# Side-chain changes in a minibinder against a bacterial DUF559 protein

The starting design was a 68-residue helical minibinder that laid its first helix across a bacterial DUF559 domain-containing protein.

Target sequence, possibly one domain of the full protein: MNNLHLKSYSIGQIARQVSRELRNNPTDAEKLLWKALRNRQFLNLKFFRQHPVFYQYNSKNSFFIADFYCHEIKMVIELDGNIHQNQKDYDHIRTEILEFKNIFVVRFSNKMITKDLDHSLNQLQLLITPRKHDLKNIT

Starting binder: MSKEEEDEKIKRERRDLIKEVIEILARNEEGYEEAQKLIEQAKKAKTLDELDELADAVERFREEAESQ

In silico complex, binder last:
């Protein structure tokens, strides 16, 4: 019997280590948004930051690290900056992976967070409120 | 660009590169030592020029890993 889970376990350990490093070294925009989201203070929802999302692609284990994630509504929040074209292609692949798992992706620029956090939170509330109502209701 | 805006861009680009390297490694399950090297270089990078050079190195890593 062949056993390959040692290799997959090593990749999982790397994911946890990197996620911890990213949580310990946030950008200013990440700090500001987290201060508004933490402790269920936004719409009584539990958000995680730098959260690994594991999936299989072409029969191989893989993962992606989301900036913020709320499982209750399957929502990822990404804080985008200016990036090279290759990194834009990476962001599109990331979005496709998340959408494959039926995870809704919301994107903000760093300036939207640092200069106008209240507007960004209002946009989030407009997207989230219908989903919370659907989760409360019996069809 | 202000100093504050440049510093924030550096932090974001560093994080984006680290996340890209990790996903390349996870998708291909090869190049563990090179991935660790690139991640450490990203953590130490202090300028946008350094990050641009590192982005080129990450692209070469992706091409090599995906050619397997």

Toward the front of that helix, binder K11, R12, R15 and K19 formed salt bridges with an acidic patch made of target D28, E30 and D67. Farther along, binder I22 and A26 met a hydrophobic patch around target F63, while binder E23 hydrogen-bonded to target Y55 and Y90. The third helix added contacts with target H84 and N86.

All structures and outcomes here were computed, not measured, with each effect judged by comparing predicted interfaces. Every variant was made from, and compared with, the best design so far, called the incumbent.

## R12W

Binder R12, in the first helix, formed salt bridges with target E30 and D67. With tryptophan there, predicted binding was essentially unchanged. W12 packed against target G81, and binder K11 and R27 picked up hydrogen bonds to target N25 and Y55. These gains may have offset the lost ion pairs. The starting design remained the incumbent.

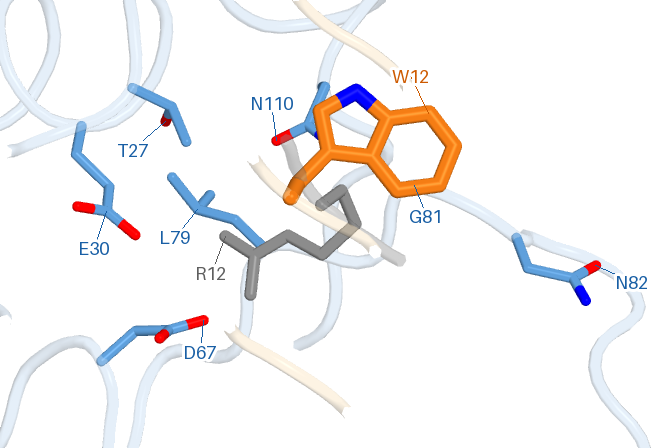
R12W near target E30, D67 and G81, with the old side chain in gray, the new one in orange and target residues in blue. Each close-up shows one of several predicted models, with close polar atoms joined by dashes; the text goes by what most predictions agree on, which may be fewer bonds.

## E29I

Binder E29, in the loop after the first helix, only grazed target I11. The isoleucine variant ranked far worse and was dropped. I29 found no stable partner, and binder E23 lost its packing against target F64 and Y90. So slight an original contact hardly explains the penalty; a branched, hydrophobic residue may have suited the loop poorly.

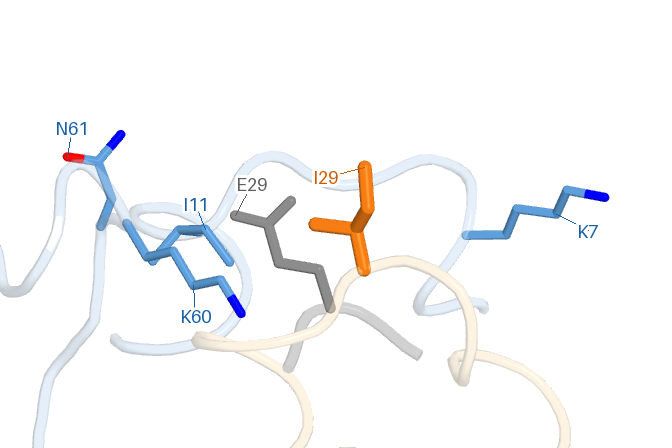
E29I with target K7, I11, K60 and N61.

## R27P

Binder R27, near the end of the first helix, brushed target Y55, K60 and S62. Proline hurt predicted binding and was not kept. Although P27 packed against target K60 and S62, binder E23 lost its hydrogen bond to target Y55. Proline lacks a backbone NH and may have distorted the helix end.

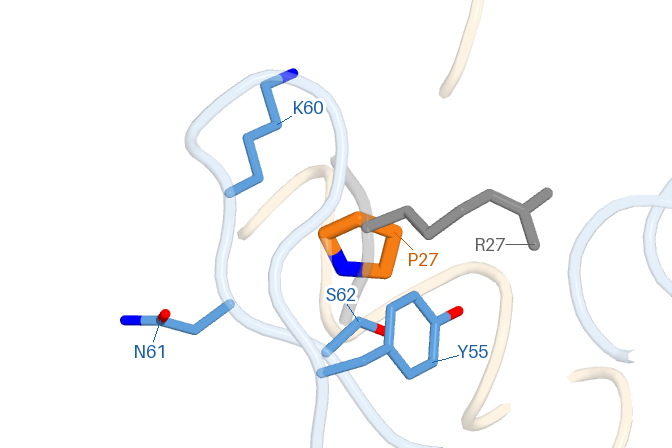
R27P beside target Y55, K60 and S62.

## K11A

Binder K11 lay against target T27 and formed a salt bridge with target D28. Trimming it to alanine improved predicted binding, and this variant became the incumbent. A11 touched T27 only lightly, but binder E8 gained a hydrogen bond to target N110. Exposed salt bridges often contribute little, and removing the long lysine perhaps let this end of the helix settle more favorably.

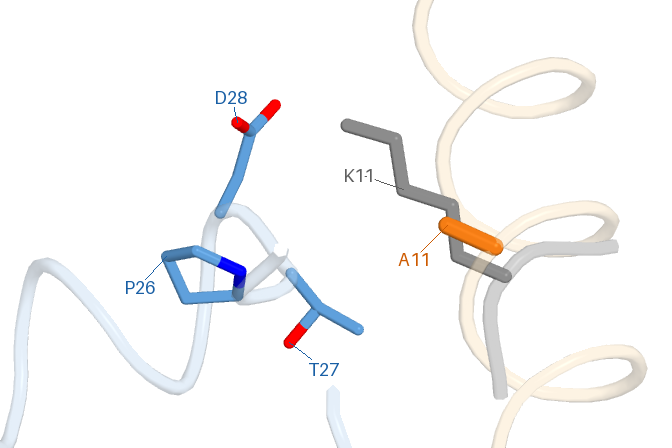
K11A next to target P26, T27 and D28.

## R12W on the K11A background

In the new incumbent, binder R12 packed against target N110 instead of making its earlier salt bridges. This time the tryptophan variant ranked worse and was discarded. W12 reached target G81, N82 and N110, but binder E8 lost its packing on target T27 and its hydrogen bond to N110. The starting design had no such bond to lose, which may be why the same change was harmless there.

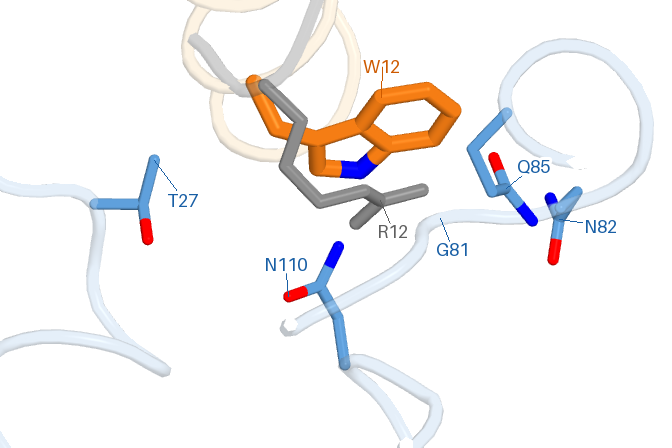
R12W on the K11A background, with target T27, G81, N82 and N110.

## I24L

Binder I24, in the first helix, had no consistent contact with the target. Leucine left the ranking about where it was, so the incumbent stayed. L24 just reached target Y90, while binder E23 traded its bonds to target Y55 and R94 for one to the backbone of target I65. Exchanging similar side chains at the margin apparently mattered little.

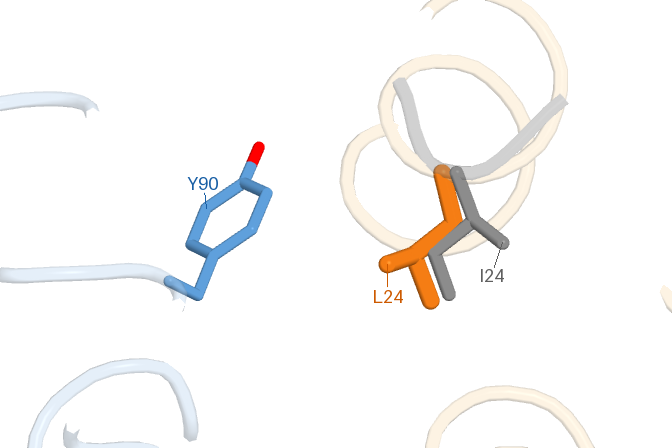
I24L and target Y90.

## I39F

Binder I39, in the second helix, made only glancing contact with target L6. With phenylalanine, the design was more likely to bind, by the model, and it became the incumbent, now carrying K11A and I39F. F39 packed against target L4 and V18. Binder I18 also gained contact with target L22, and binder I22 with target L6. The larger ring probably filled space that isoleucine could not reach, extending the hydrophobic interface across two binder helices.

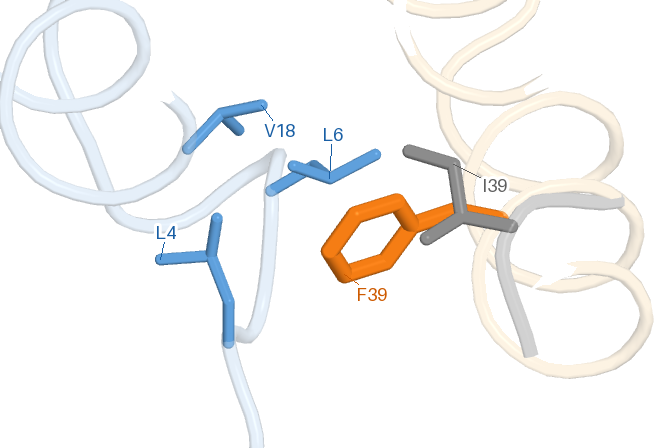
I39F among target L4, L6 and V18.

## R12Q

Binder R12 now rested against target G81 and N110. Changing it to glutamine sharply reduced predicted binding, so arginine stayed. Q12 kept the G81 contact and hydrogen-bonded to N110, while binder E8 lost its hold on both N110 and the backbone of target A29. As with the second tryptophan variant, arginine may have been needed to support E8 once lysine 11 was gone. It may also have supplied useful positive charge near the acidic patch.

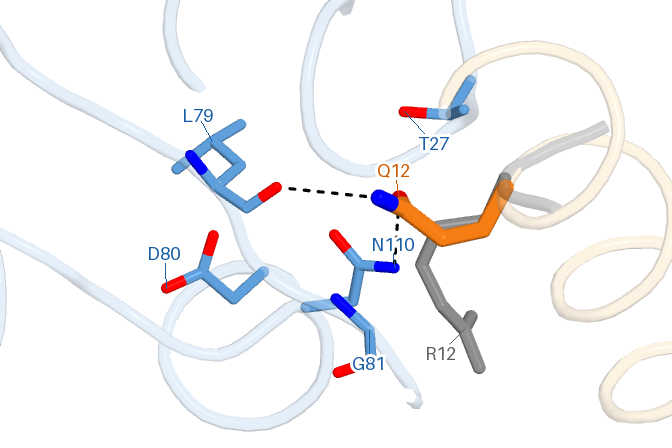
R12Q with target T27, D80, G81 and N110.

## Y32I

Binder Y32, in the second helix, packed against target L6 and K7. The isoleucine variant scored about level with the incumbent and was not adopted. The pose shifted, bringing I32 against target I11 and binder I22 against target A15, which may have compensated for the lost packing. Binder E8 again let go of target A29 and N110, so losing those contacts did not always carry a net penalty.

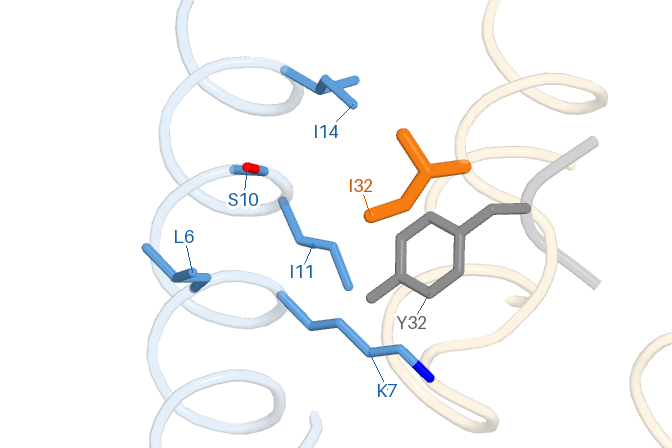
Y32I near target L6, K7 and I11.

## N28M

Binder N28 closed the first helix, and its backbone hydrogen-bonded to target K60. Methionine was inferior by the score and was rejected. M28 retained only a faint contact with K60, and the backbone bond from binder R27 to target S62 disappeared too. Asparagine often favors the geometry at a helix end, so it may have positioned the backbone for both bonds.

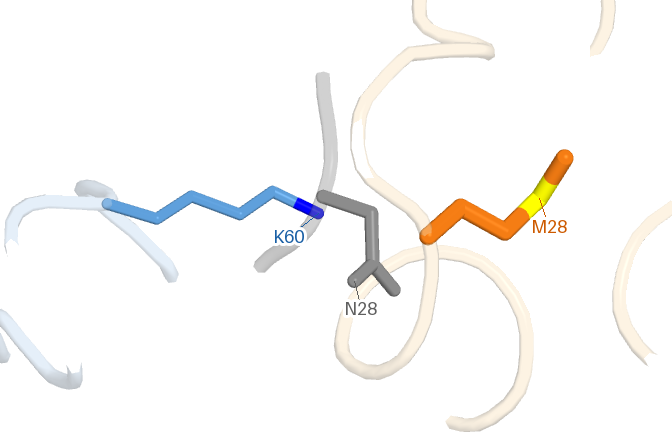
N28M beside target K60.

## I22R

Binder I22 sat in the middle of the hydrophobic patch, touching target L6, I14, V18 and F63. With arginine there, the design was far less likely to bind, by the model, and the incumbent stood. The variant could not be placed on the target with confidence, leaving its contacts unknown. Burying a long, charged side chain among nonpolar ones was the likely problem.

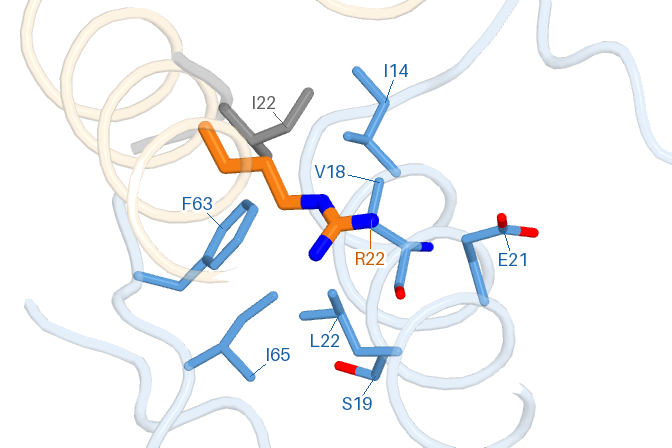
I22R, with the variant laid onto the earlier design's pose, near target I14, V18, L22 and F63.

## K9E

Binder K9, early in the first helix, had no lasting target contact in the incumbent. Reversing its charge with glutamate made no real difference to predicted binding, and the change was not kept. E9 also stayed clear of the target, suggesting that this position mostly faced solvent.

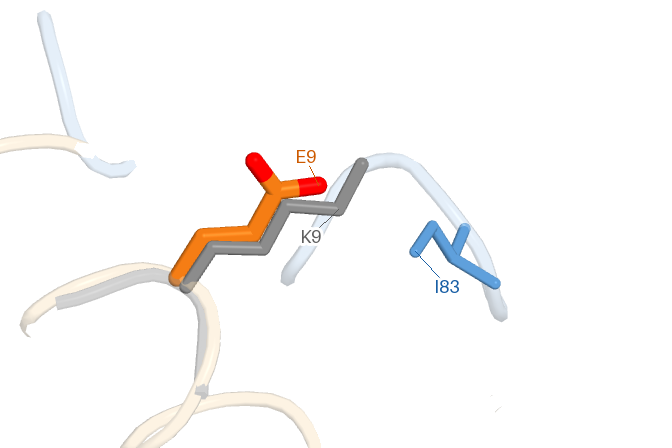
K9E with target I83.

## R62Q

Binder R62, in the third helix, lightly touched target Y90. Glutamine ranked about the same, leaving the incumbent in place. Q62 made no persistent contact, so neither the arginine's charge nor its touch on Y90 seemed to contribute much.

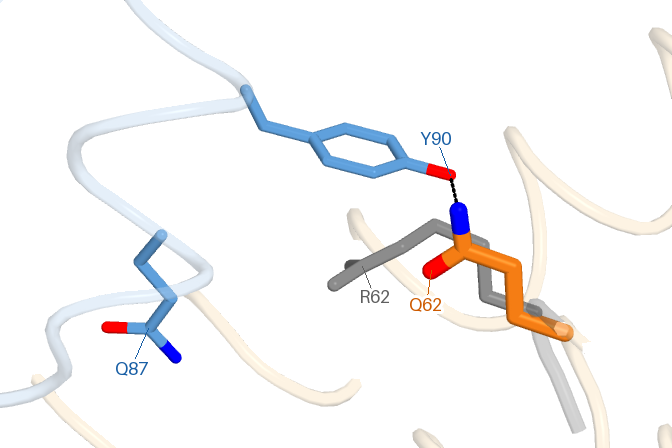
R62Q near target Q87 and Y90.

## K3P

Binder K3 lay at the very start of the first helix, away from the target. Proline was expected neither to help nor to hurt, and was not carried forward. P3 made no contact either. A helix's first turn generally accepts proline because its backbone NH groups are not needed for helical hydrogen bonds, unlike that of position 27.

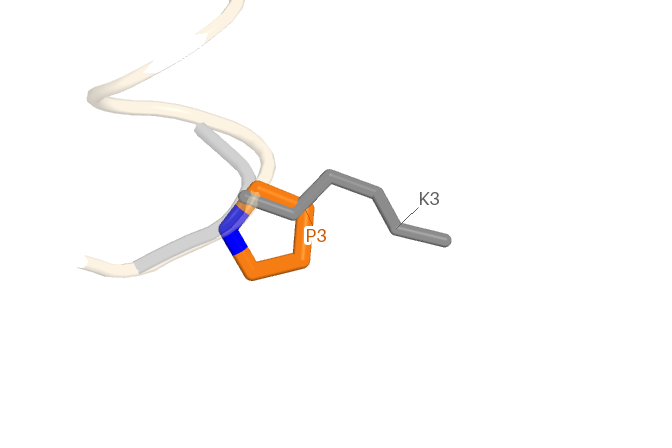
K3P, with no target residue close enough to be drawn.

## E59R

Binder E59, in the third helix, had bonded to target N86 in the starting design but had no regular partner in the incumbent. Predicted binding held steady with arginine, and glutamate was retained. R59 merely skimmed target Q87, presumably too lightly to matter.

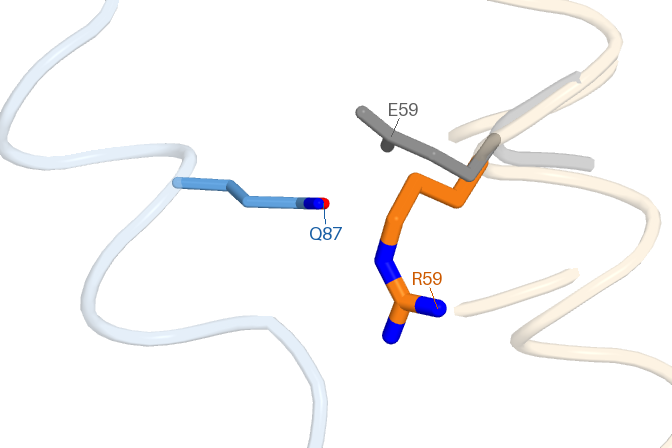
E59R and target Q87.

## R62F

Binder R62 still had only its marginal contact with target Y90. The phenylalanine variant ranked far below the incumbent and was set aside. No reliable pose emerged, so contacts cannot explain the result. Since glutamine was tolerated, losing the charge was an unlikely cause; the bulky ring may have disturbed the binder's own packing or its docking.

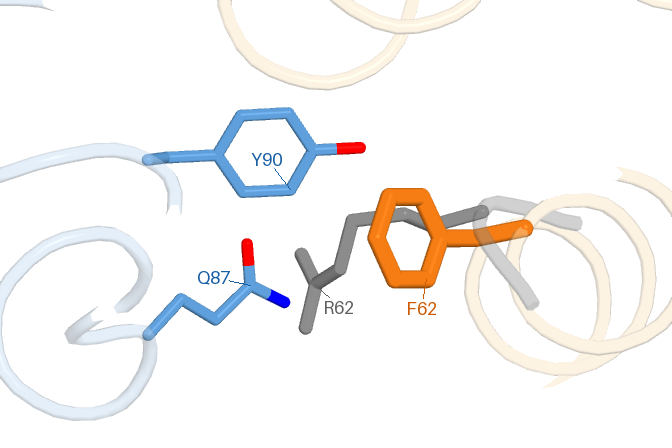
R62F with target Q87 and Y90.

## E29T

Binder E29, in the loop, now packed against target I11. Threonine caused a large drop in predicted binding and was not kept. T29 had no dependable contact, binder R27 lost its backbone bond to target S62, and binder E8 lost target N110. Threonine and isoleucine both branch close to the backbone and both remove a negative charge near target K60. Either loop geometry or electrostatics could therefore account for both results.

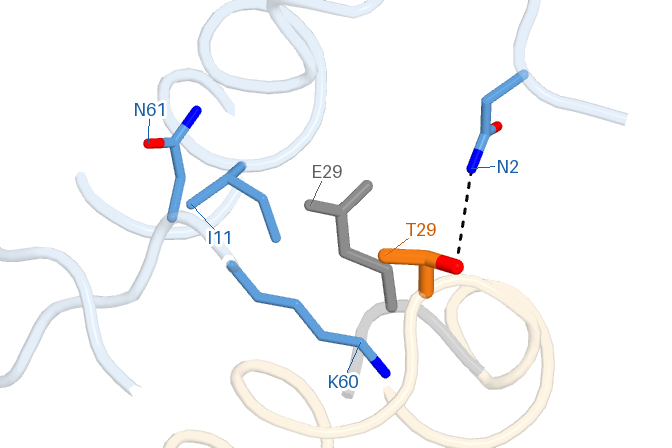
E29T near target I11, K60 and N61.

## K9R

Binder K9 remained without a stable target partner. Arginine left predicted binding unchanged, and the incumbent was retained. R9 did not engage the target either, which, together with the glutamate variant, suggested a position indifferent to charge.

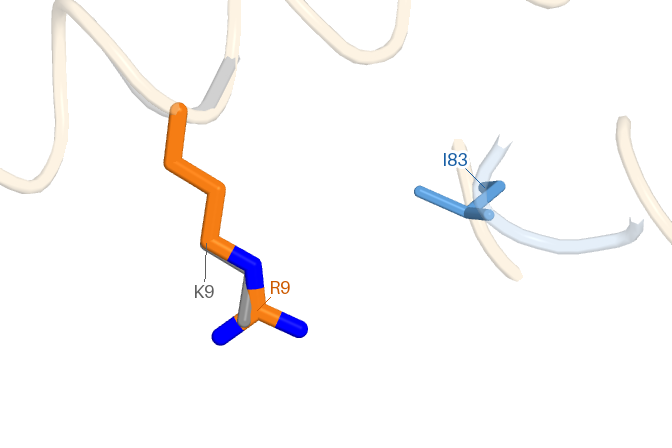
K9R with target I83.

## The best design

The best design carried K11A and I39F. It ranked far better than the start, and its interface was predicted with confidence.

Final binder: MSKEEEDEKIARERRDLIKEVIEILARNEEGYEEAQKLFEQAKKAKTLDELDELADAVERFREEAESQ

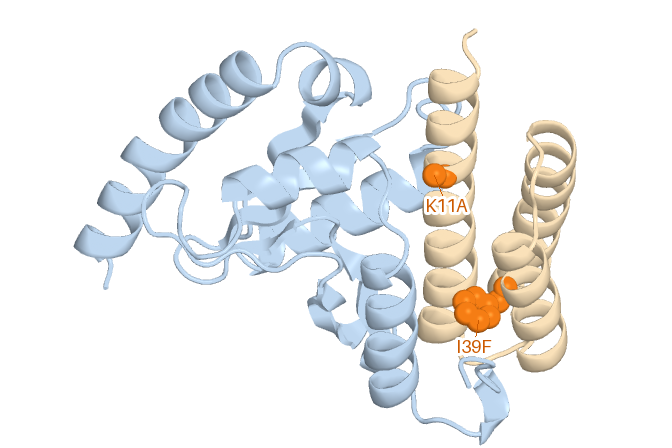
The whole final complex, with the target in pale blue, the binder in pale orange and the side chains that differ from the start as orange spheres.

## What this target wants from a binder

The predictions favored a hydrophobic center against target L4, L6, I14, V18 and F63, with a nonpolar side chain such as isoleucine at binder position 22 and a large ring such as phenylalanine at 39. Binder I18, L25 and A26 supplied the surrounding packing.

Polar contacts flanked that center. Binder R15 and K19 paired with the target's acidic patch at E30 and D67, binder E23 bonded to target Y90 and R94, and binder E8 reached target A29 and N110. These positions were never varied, so their importance rests on modelled contacts alone. Nearby, the predictions preferred a small alanine at binder position 11 and, alongside it, arginine at 12.

At the end of the first helix and in the following loop, the predictions favored keeping binder R27, N28 and E29, which sat by target S62, K60 and I11. Binder positions 3, 9, 24, 32 and 59 tolerated the changes tried, as did 62 when it stayed polar. The changes to avoid, by these predictions, were arginine in the hydrophobic center, glutamine or tryptophan at 12 next to A11, proline at 27, methionine at 28, β-branched residues at 29 and phenylalanine at 62.